The starting design is a 74-residue minibinder with two helices, and it has no well-defined position on its target, a DUF2493 domain-containing protein from a marine sediment metagenome. All structures and binding effects here come from computation, not experiment.

Target: MKLLVTGDREWDRTDSMVDAFEDLFGTYNVKPSDIILIHGNCRGADKMAGEIGEFLGIDVRSYPAHWRHTDECLKDCREMQGRPAGVIRNGKMLTDNPDIELALSFHTDLAKSKGTGDMCRRVDKAGIDRRHFDD

Starting binder: MSRRRSSSSSSDRESRRRFLREQMRYYIRKFLSLRRKLDKSKGNPSKSKSAEETMSLYREEFMELMDMYDSLDQ

Predicted structure:
């Protein structure tokens, strides 16, 4: 199962996220070793999911935003041309992973979020099932 | 006198499932707490090695609990 996680950069509710993963394991009859977890490498929900995923033996794959070019970038890197790095990263997560089966979103007020809201809209538009957690 | 009040198989499994979930969460919390302490003690090789060994032990205990939990669904 390929899983995407997005959420609040202030998310600190460990028990809520653990409950979400355990419910996922039961609902889909999967083990942590059967999961690939995709996240945007932000603090809060992304970092927490990555840490819990590593503990559980999940294959965690991070997608950091390309806020500036590094020596590892191609000379003509198109991801940074005239677009915000975070928005480009969110699009890349879906285009590189057309096989995402489920997304989890963690935010206390999704309607007022910008980054999490953008990722959720992209996920929904792609027809990917999404489970939201606000507590 | 014959006592026919045995807990049903389903009720007993549910109690064991809840207990195992609580134990699994305990080890997740212990791991995260120790990881944050490790970040604060960066630069002390003796403390870092001890913390990493303890985190590995917590992961082993968690994996045993998960195996038991999975067995309840068979």
């Amino acid at each position: 199962m390929k899983l995407l996680v997005t959420g609040d950069r202030e998310w600190d509710r460990t028990d809520s996220m653990v409950d979400a993963f355990e419910d996922l394991f039961g609902t889909y009859n999967v083990k942590p070793s059967d999961i690939i977890l995709i996240h945007g490498n932000c603090r809060g929900a992304d970092k927490m999911a990555g840490e819990i995923g590593e503990f559980l033996g999940i294959d965690v794959r991070s997608y950091p935003a390309h806020w500036r070019h590094t020596d590892e970038c191609l000379k003509d890197c198109r991801e940074m041309q005239g677009r915000p790095a975070g928005v480009i990263r969110n699009g890349k997560m879906l285009t590189d992973n057309p096989d995402i089966e489920l997304a989890l979103s963690f935010h206390t007020d999704l309607a007022k979020s910008k980054g999490t809201g953008d990722m959720c809209r992209r996920v929904d538009k792609a027809g990917i099932d999404r489970r939201h957690f606000d507590d | 006198m014959s006592r026919r009040r045995s807990s049903s198989s389903s009720s007993d499994r549910e109690s064991r499932r809840r207990f195992l979930r609580e134990q699994m969460r305990y080890y997740i919390r212990k791991f995260l707490s120790l990881r944050r302490k490790l970040d604060k003690s960066k630069g002390n090789p003796s403390k870092s090695k001890s913390a990493e060994e303890t985190m590995s032990l917590y992961r082993e205990e968690f994996m045993e609990l998960m195996d038991m939990y999975d067995s309840l669904d068979q």

Every swap is made in the binder, and each variant is compared with the running best, initially the starting design.

Should Ser15→Ala with Arg25→Lys be avoided? Both sit in helix 1, without established target partners.

Prediction: Not necessarily; the pair is about neutral. The binder still finds no reliable placement, so the starting design stays.

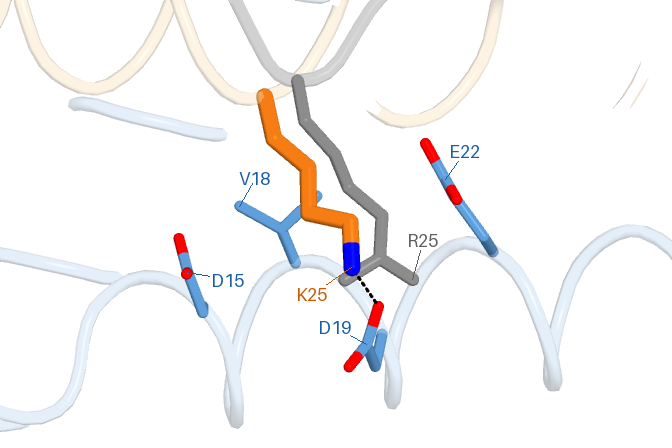
Arg25→Lys near target Asp15, Val18, Asp19 and Glu22, with the old side chain gray, the new orange and target residues blue. The close-ups each come from a single predicted structure, whose polar contacts are dashed; the text counts only contacts that most of the models share.

Does Met63→Phe, in helix 2, tighten or loosen the modelled complex? Met63 has no defined contacts.

Prediction: Neither; little changes. The placement remains uncertain, and the swap is dropped.

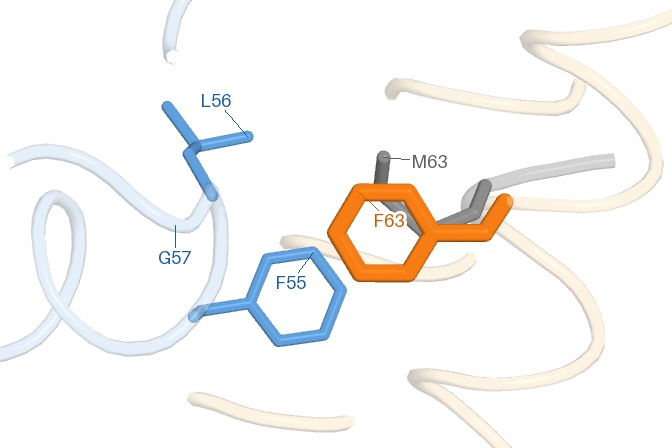
Met63→Phe near target Phe55, Leu56 and Gly57.

Tighter or looser binding after Phe31→Met in helix 1 and Tyr58→Thr in helix 2? Neither ring has a settled partner.

Prediction: Much tighter, and this becomes the running best. The binder now docks, with Met31 against target Ile52 and Phe55, and Thr58 against that same Phe55. Removing bulky rings may make room for the target's own, though neither swap can be credited alone.

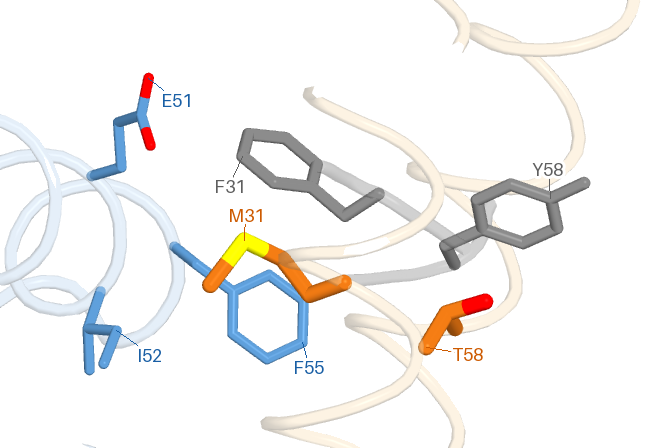
Phe31→Met and Tyr58→Thr with target Glu51, Ile52 and Phe55.

Judge Phe62→Val with Tyr69→Gln, both in helix 2: does binding drop? Phe62 rests on target Phe55 and Leu56, while Tyr69 lies against target Gly26 and hydrogen-bonds to its backbone.

Prediction: Yes, sharply. Val62 keeps only target Phe55, and Gln69 merely grazes target Glu22. Lost nonpolar coverage and the missing hydrogen bond could both contribute.

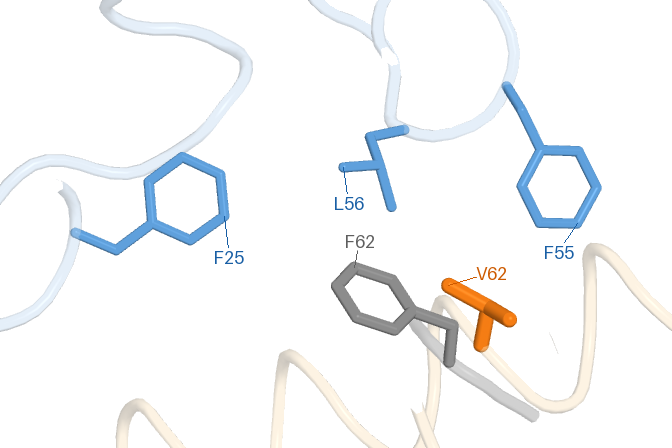
Phe62→Val with target Phe25, Phe55 and Leu56.

Should Leu32→Gly be avoided? This helix 1 leucine nestles against target Thr14, Met48 and Ile52.

Prediction: Yes, binding falls steeply. The binder no longer docks reliably. Glycine has no side chain to fill this hydrophobic site and may also destabilize the helix.

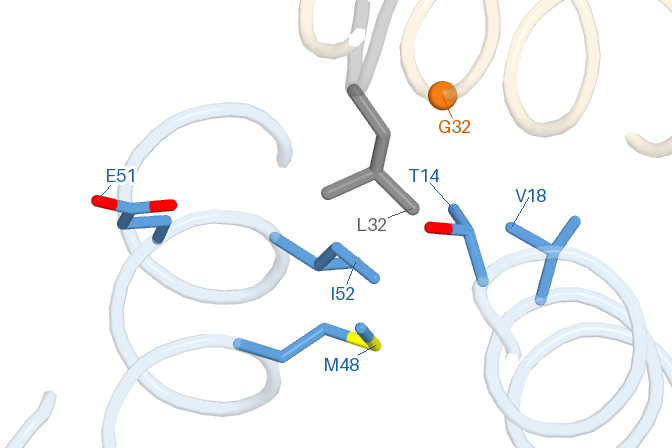
Leu32→Gly with target Thr14, Met48 and Ile52.

Do Arg25→Tyr and Ile28→Gln, in helix 1, tighten or loosen the modelled complex? Arg25 forms salt bridges with target Asp19 and Glu22, and Ile28 touches target Val18 and Ile52.

Prediction: They loosen it greatly. No dependable pose remains. One swap removes a charge facing acids and the other puts a polar amide on a greasy surface; either could be responsible.

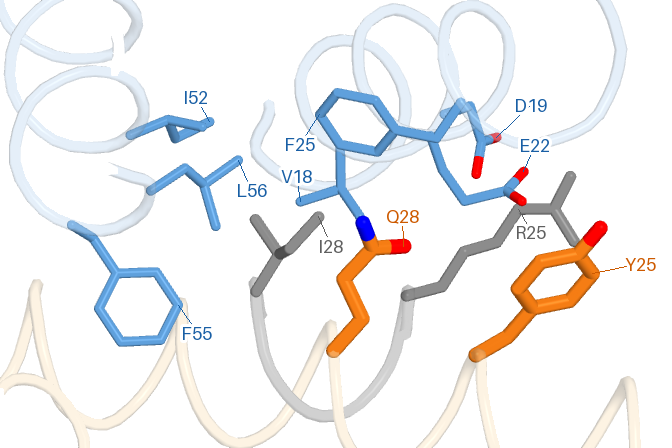
Arg25→Tyr and Ile28→Gln laid onto the earlier pose, near target Val18, Asp19, Glu22 and Ile52.

Tighter or looser binding after Met63→Gln? In the docked binder, Met63 leans on target Leu56.

Prediction: Looser. Gln63 makes no lasting target contact. Glutamine is about as long as methionine, so its polarity is the likelier problem beside a leucine.

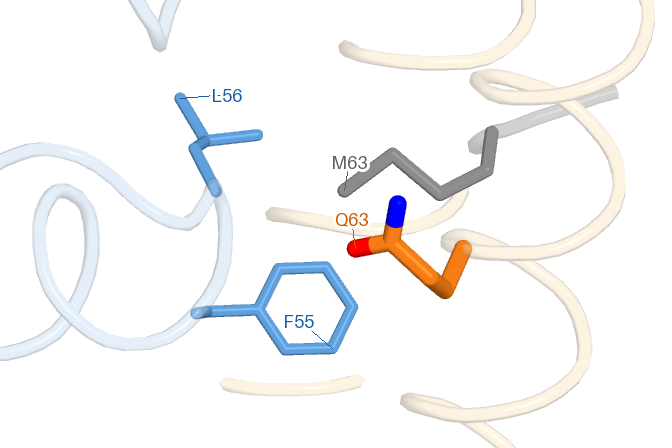
Met63→Gln with target Phe55 and Leu56.

Judge Arg36→Leu with Phe62→Leu: does binding drop? Arg36, in helix 1, just brushes target Thr14, and Phe62 covers target Phe55 and Leu56.

Prediction: Yes, by a wide margin. Leu36 has no steady partner, while Leu62 keeps both of the ring's partners. Binder Arg21 loses its salt bridges to target Glu22 and Asp23, but the local contacts do not explain so large a fall.

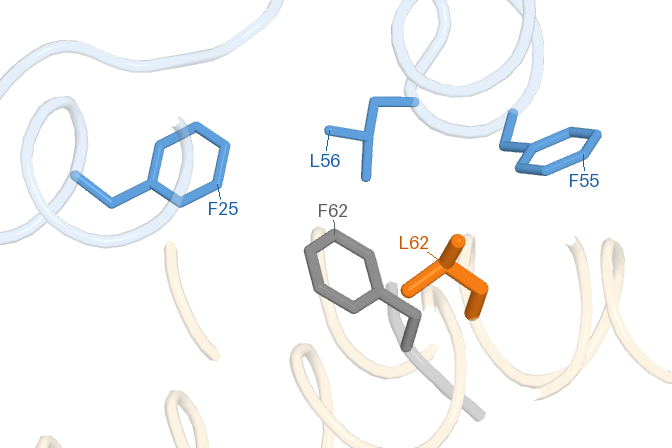
Phe62→Leu with target Phe25, Phe55 and Leu56.

Should Arg25→Asn be avoided? Arg25 lies along target Val18 and pairs with target Asp19 and Glu22.

Prediction: Yes, binding drops heavily. The binder loses its defined placement. Short, neutral asparagine cannot replace those salt bridges, suggesting that charge, reach or both matter here.

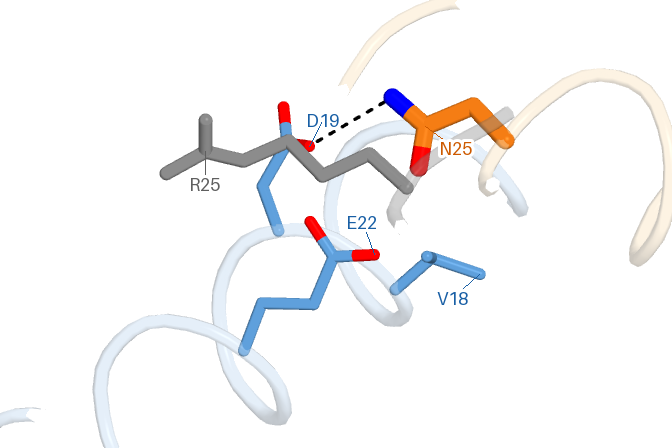
Arg25→Asn with target Val18, Asp19 and Glu22.

Does Met63→Phe tighten or loosen the modelled complex in the present running best? Met63 touches target Leu56.

Prediction: It tightens the complex and is carried forward. Phe63 keeps target Leu56 and also reaches target Pro32, probably burying more nonpolar surface. The same swap was neutral earlier, presumably because the binder had not yet docked.

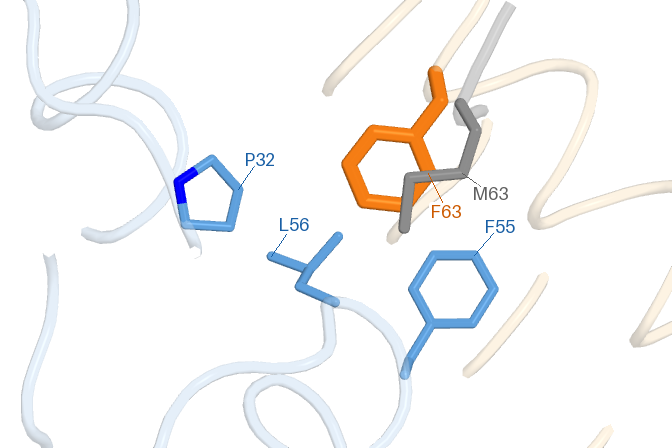
Met63→Phe with target Pro32, Phe55 and Leu56.

Tighter or looser binding after Ser9→Thr with Arg25→Lys? Ser9, early in helix 1, has no regular target contact; Arg25 bridges to target Asp19 and Glu22.

Prediction: Neither, really, so the running best stands. Thr9 also stays clear of the target. Lys25 retains the packing and the bridge to target Asp19, though not the one to Glu22. A long, positive side chain appears sufficient.

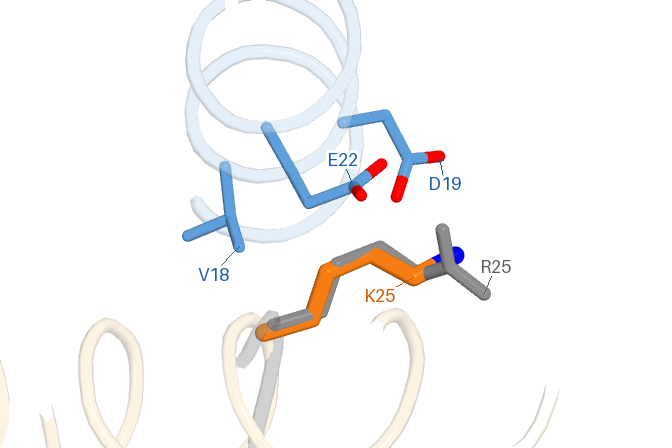
Arg25→Lys with target Val18, Asp19 and Glu22.

Judge Arg25→Trp with Ile28→Val: does binding drop? Arg25 holds the same target acids, and Ile28 meets target Val18 and Ile52.

Prediction: Yes, it drops. The pose shifts, Trp25 spreads over target Val18, Phe21, Glu22, Phe25 and Leu56, and Val28 adds target Leu56. Binder Arg29 takes over the acids, but Arg21 loses its salt bridges. Extra packing apparently fails to pay for the rearrangement, though the swaps cannot be separated.

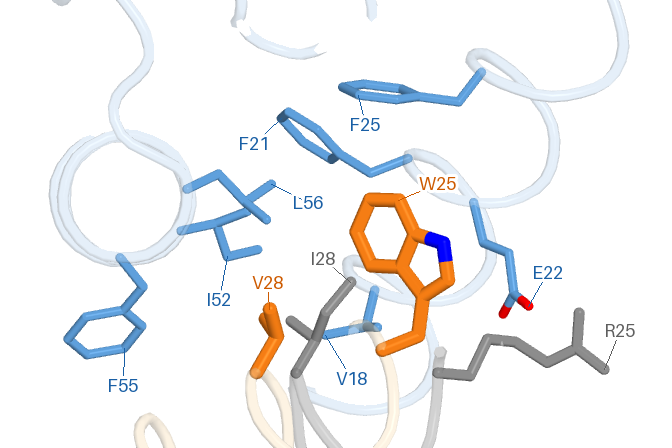
Arg25→Trp and Ile28→Val with target Val18, Phe21, Glu22, Phe25, Ile52 and Leu56.

Should Tyr69→Phe be avoided? Tyr69 sits against target Gly26 and hydrogen-bonds to its backbone.

Prediction: Yes, binding weakens. Phe69 has no stable target contact, and the binder shifts. Only a hydroxyl is removed, so its hydrogen bond probably anchors this end of helix 2.

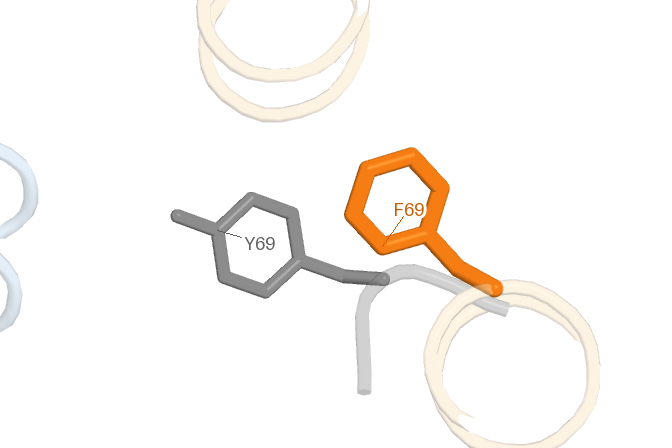
Tyr69→Phe, with the old binder laid onto the new pose and no target residue close enough to draw.

Does Met55→Ile tighten or loosen the modelled complex? The binder's Met55, in helix 2, touches the target's Phe55.

Prediction: It loosens the complex. Ile55 loses that contact, and binder Arg21 lets go of target Gly26 and Thr27. The shorter, branched side chain may fall short in this arrangement.

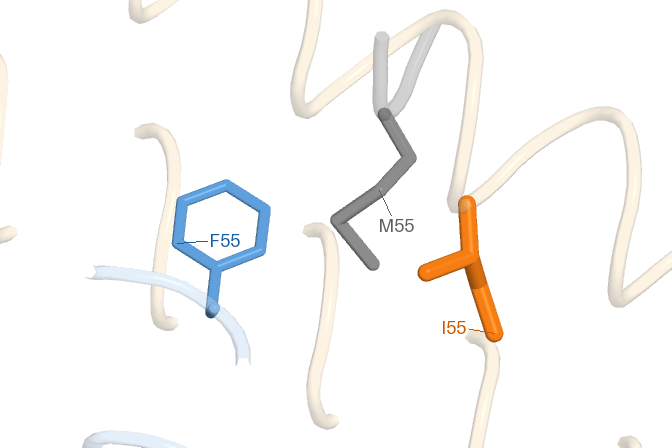
Met55→Ile with target Phe55.

Tighter or looser binding after Ile28→Leu together with Met55→Ile? Ile28 contacts target Val18 and Ile52, and Met55 contacts target Phe55.

Prediction: Tighter, and both swaps enter the running best. Leu28 keeps target Val18 and trades Ile52 for Phe55 and Leu56, while Ile55 now reaches target Phe55. Since Ile55 alone is unfavorable, Leu28 likely supplies the gain or lets Ile55 fit, perhaps because leucine branches farther from the backbone.

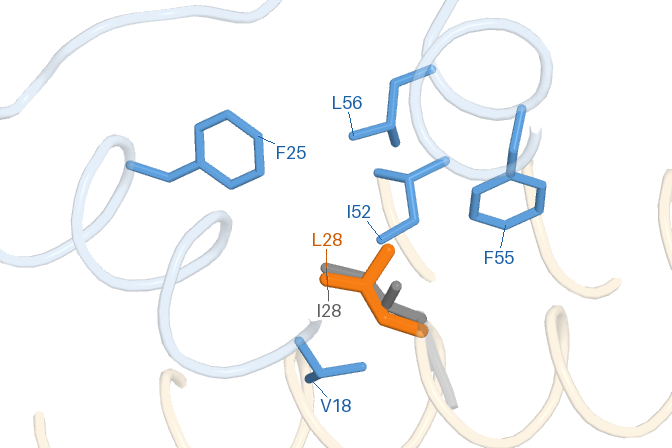
Ile28→Leu with target Val18, Ile52, Phe55 and Leu56.

Judge Met31→Ala with Leu32→His: does binding drop? Met31 lies on target Ile52 and Phe55, and Leu32 on target Thr14, Met48 and Ile52.

Prediction: Yes, it drops. Both positions lose target Ile52, although His32 gains a hydrogen bond to target Glu51. That bond seemingly cannot make up for the lost hydrophobic packing.

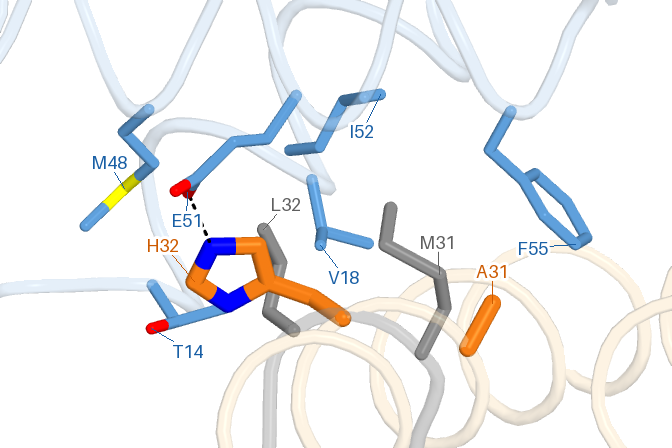
Met31→Ala and Leu32→His with target Thr14, Met48, Glu51, Ile52 and Phe55.

Should Pro45→Lys be avoided? Pro45, near the start of helix 2, has no persistent target contact.

Prediction: Yes, binding declines. Lys45 is also out of contact, yet binder Arg21 loses target Gly26 and Thr27. The cause is unclear; proline may help set the angle between the helices.

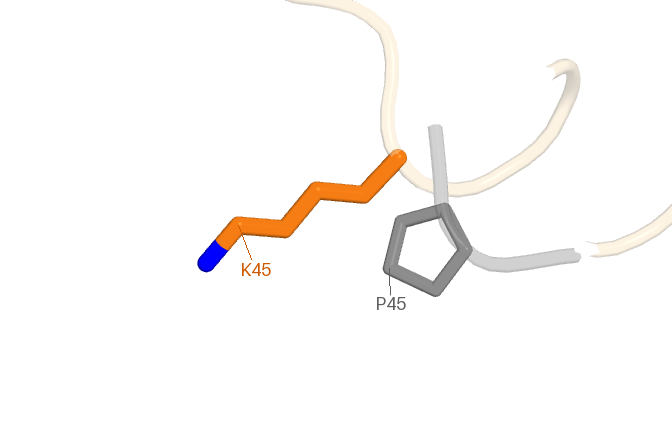
Pro45→Lys, with no target residue close enough to draw.

The best design overall carries Ile28→Leu, Phe31→Met, Met55→Ile, Tyr58→Thr and Met63→Phe. It docks confidently and is predicted to bind far better than the start.

Final binder: MSRRRSSSSSSDRESRRRFLREQMRYYLRKMLSLRRKLDKSKGNPSKSKSAEETISLTREEFFELMDMYDSLDQ

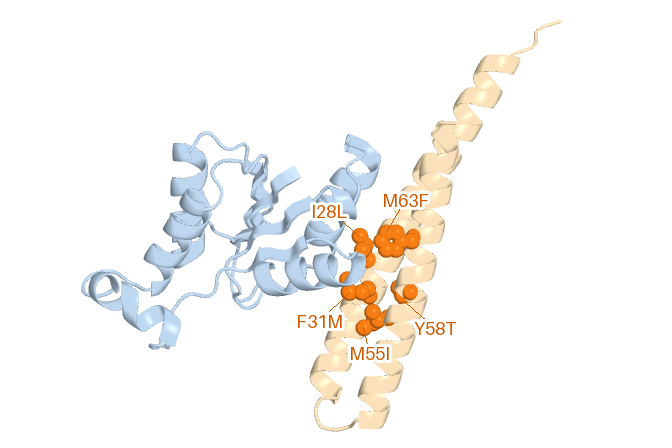
The final complex, with the target pale blue, the binder pale orange and the side chains changed from the start as orange spheres.

The predictions favor a closely fitted hydrophobic core around target Ile52, Phe55 and Leu56. Binder helix 1 contributes the medium-sized nonpolar Leu28, Met31 and Leu32. Helix 2 places the compact Ile55 and Thr58 on target Phe55, with Ile55 favored only alongside Leu28. Its aromatic Phe62 and Phe63 extend the coverage to target Phe25 and Pro32, respectively.

Around that core, the models favor long, positive side chains facing the target's acids: arginine or lysine at binder position 25 for target Asp19, and Arg21 for target Glu22 and Asp23. Binder Arg29, Arg35, Arg36, Asp39 and Asp70 add further salt bridges, though their individual worth is untested. Tyr69 is best kept for its hydrogen bond to target Gly26, and Pro45 despite its lack of contact.

The predictions argue against neutralizing position 25, stripping the side chain from 32, or making 63 polar. They also counsel caution over polar residues at 28 and 32, smaller ones at 62, and the original pair of bulky rings at 31 and 58, although those choices were tested only in combinations.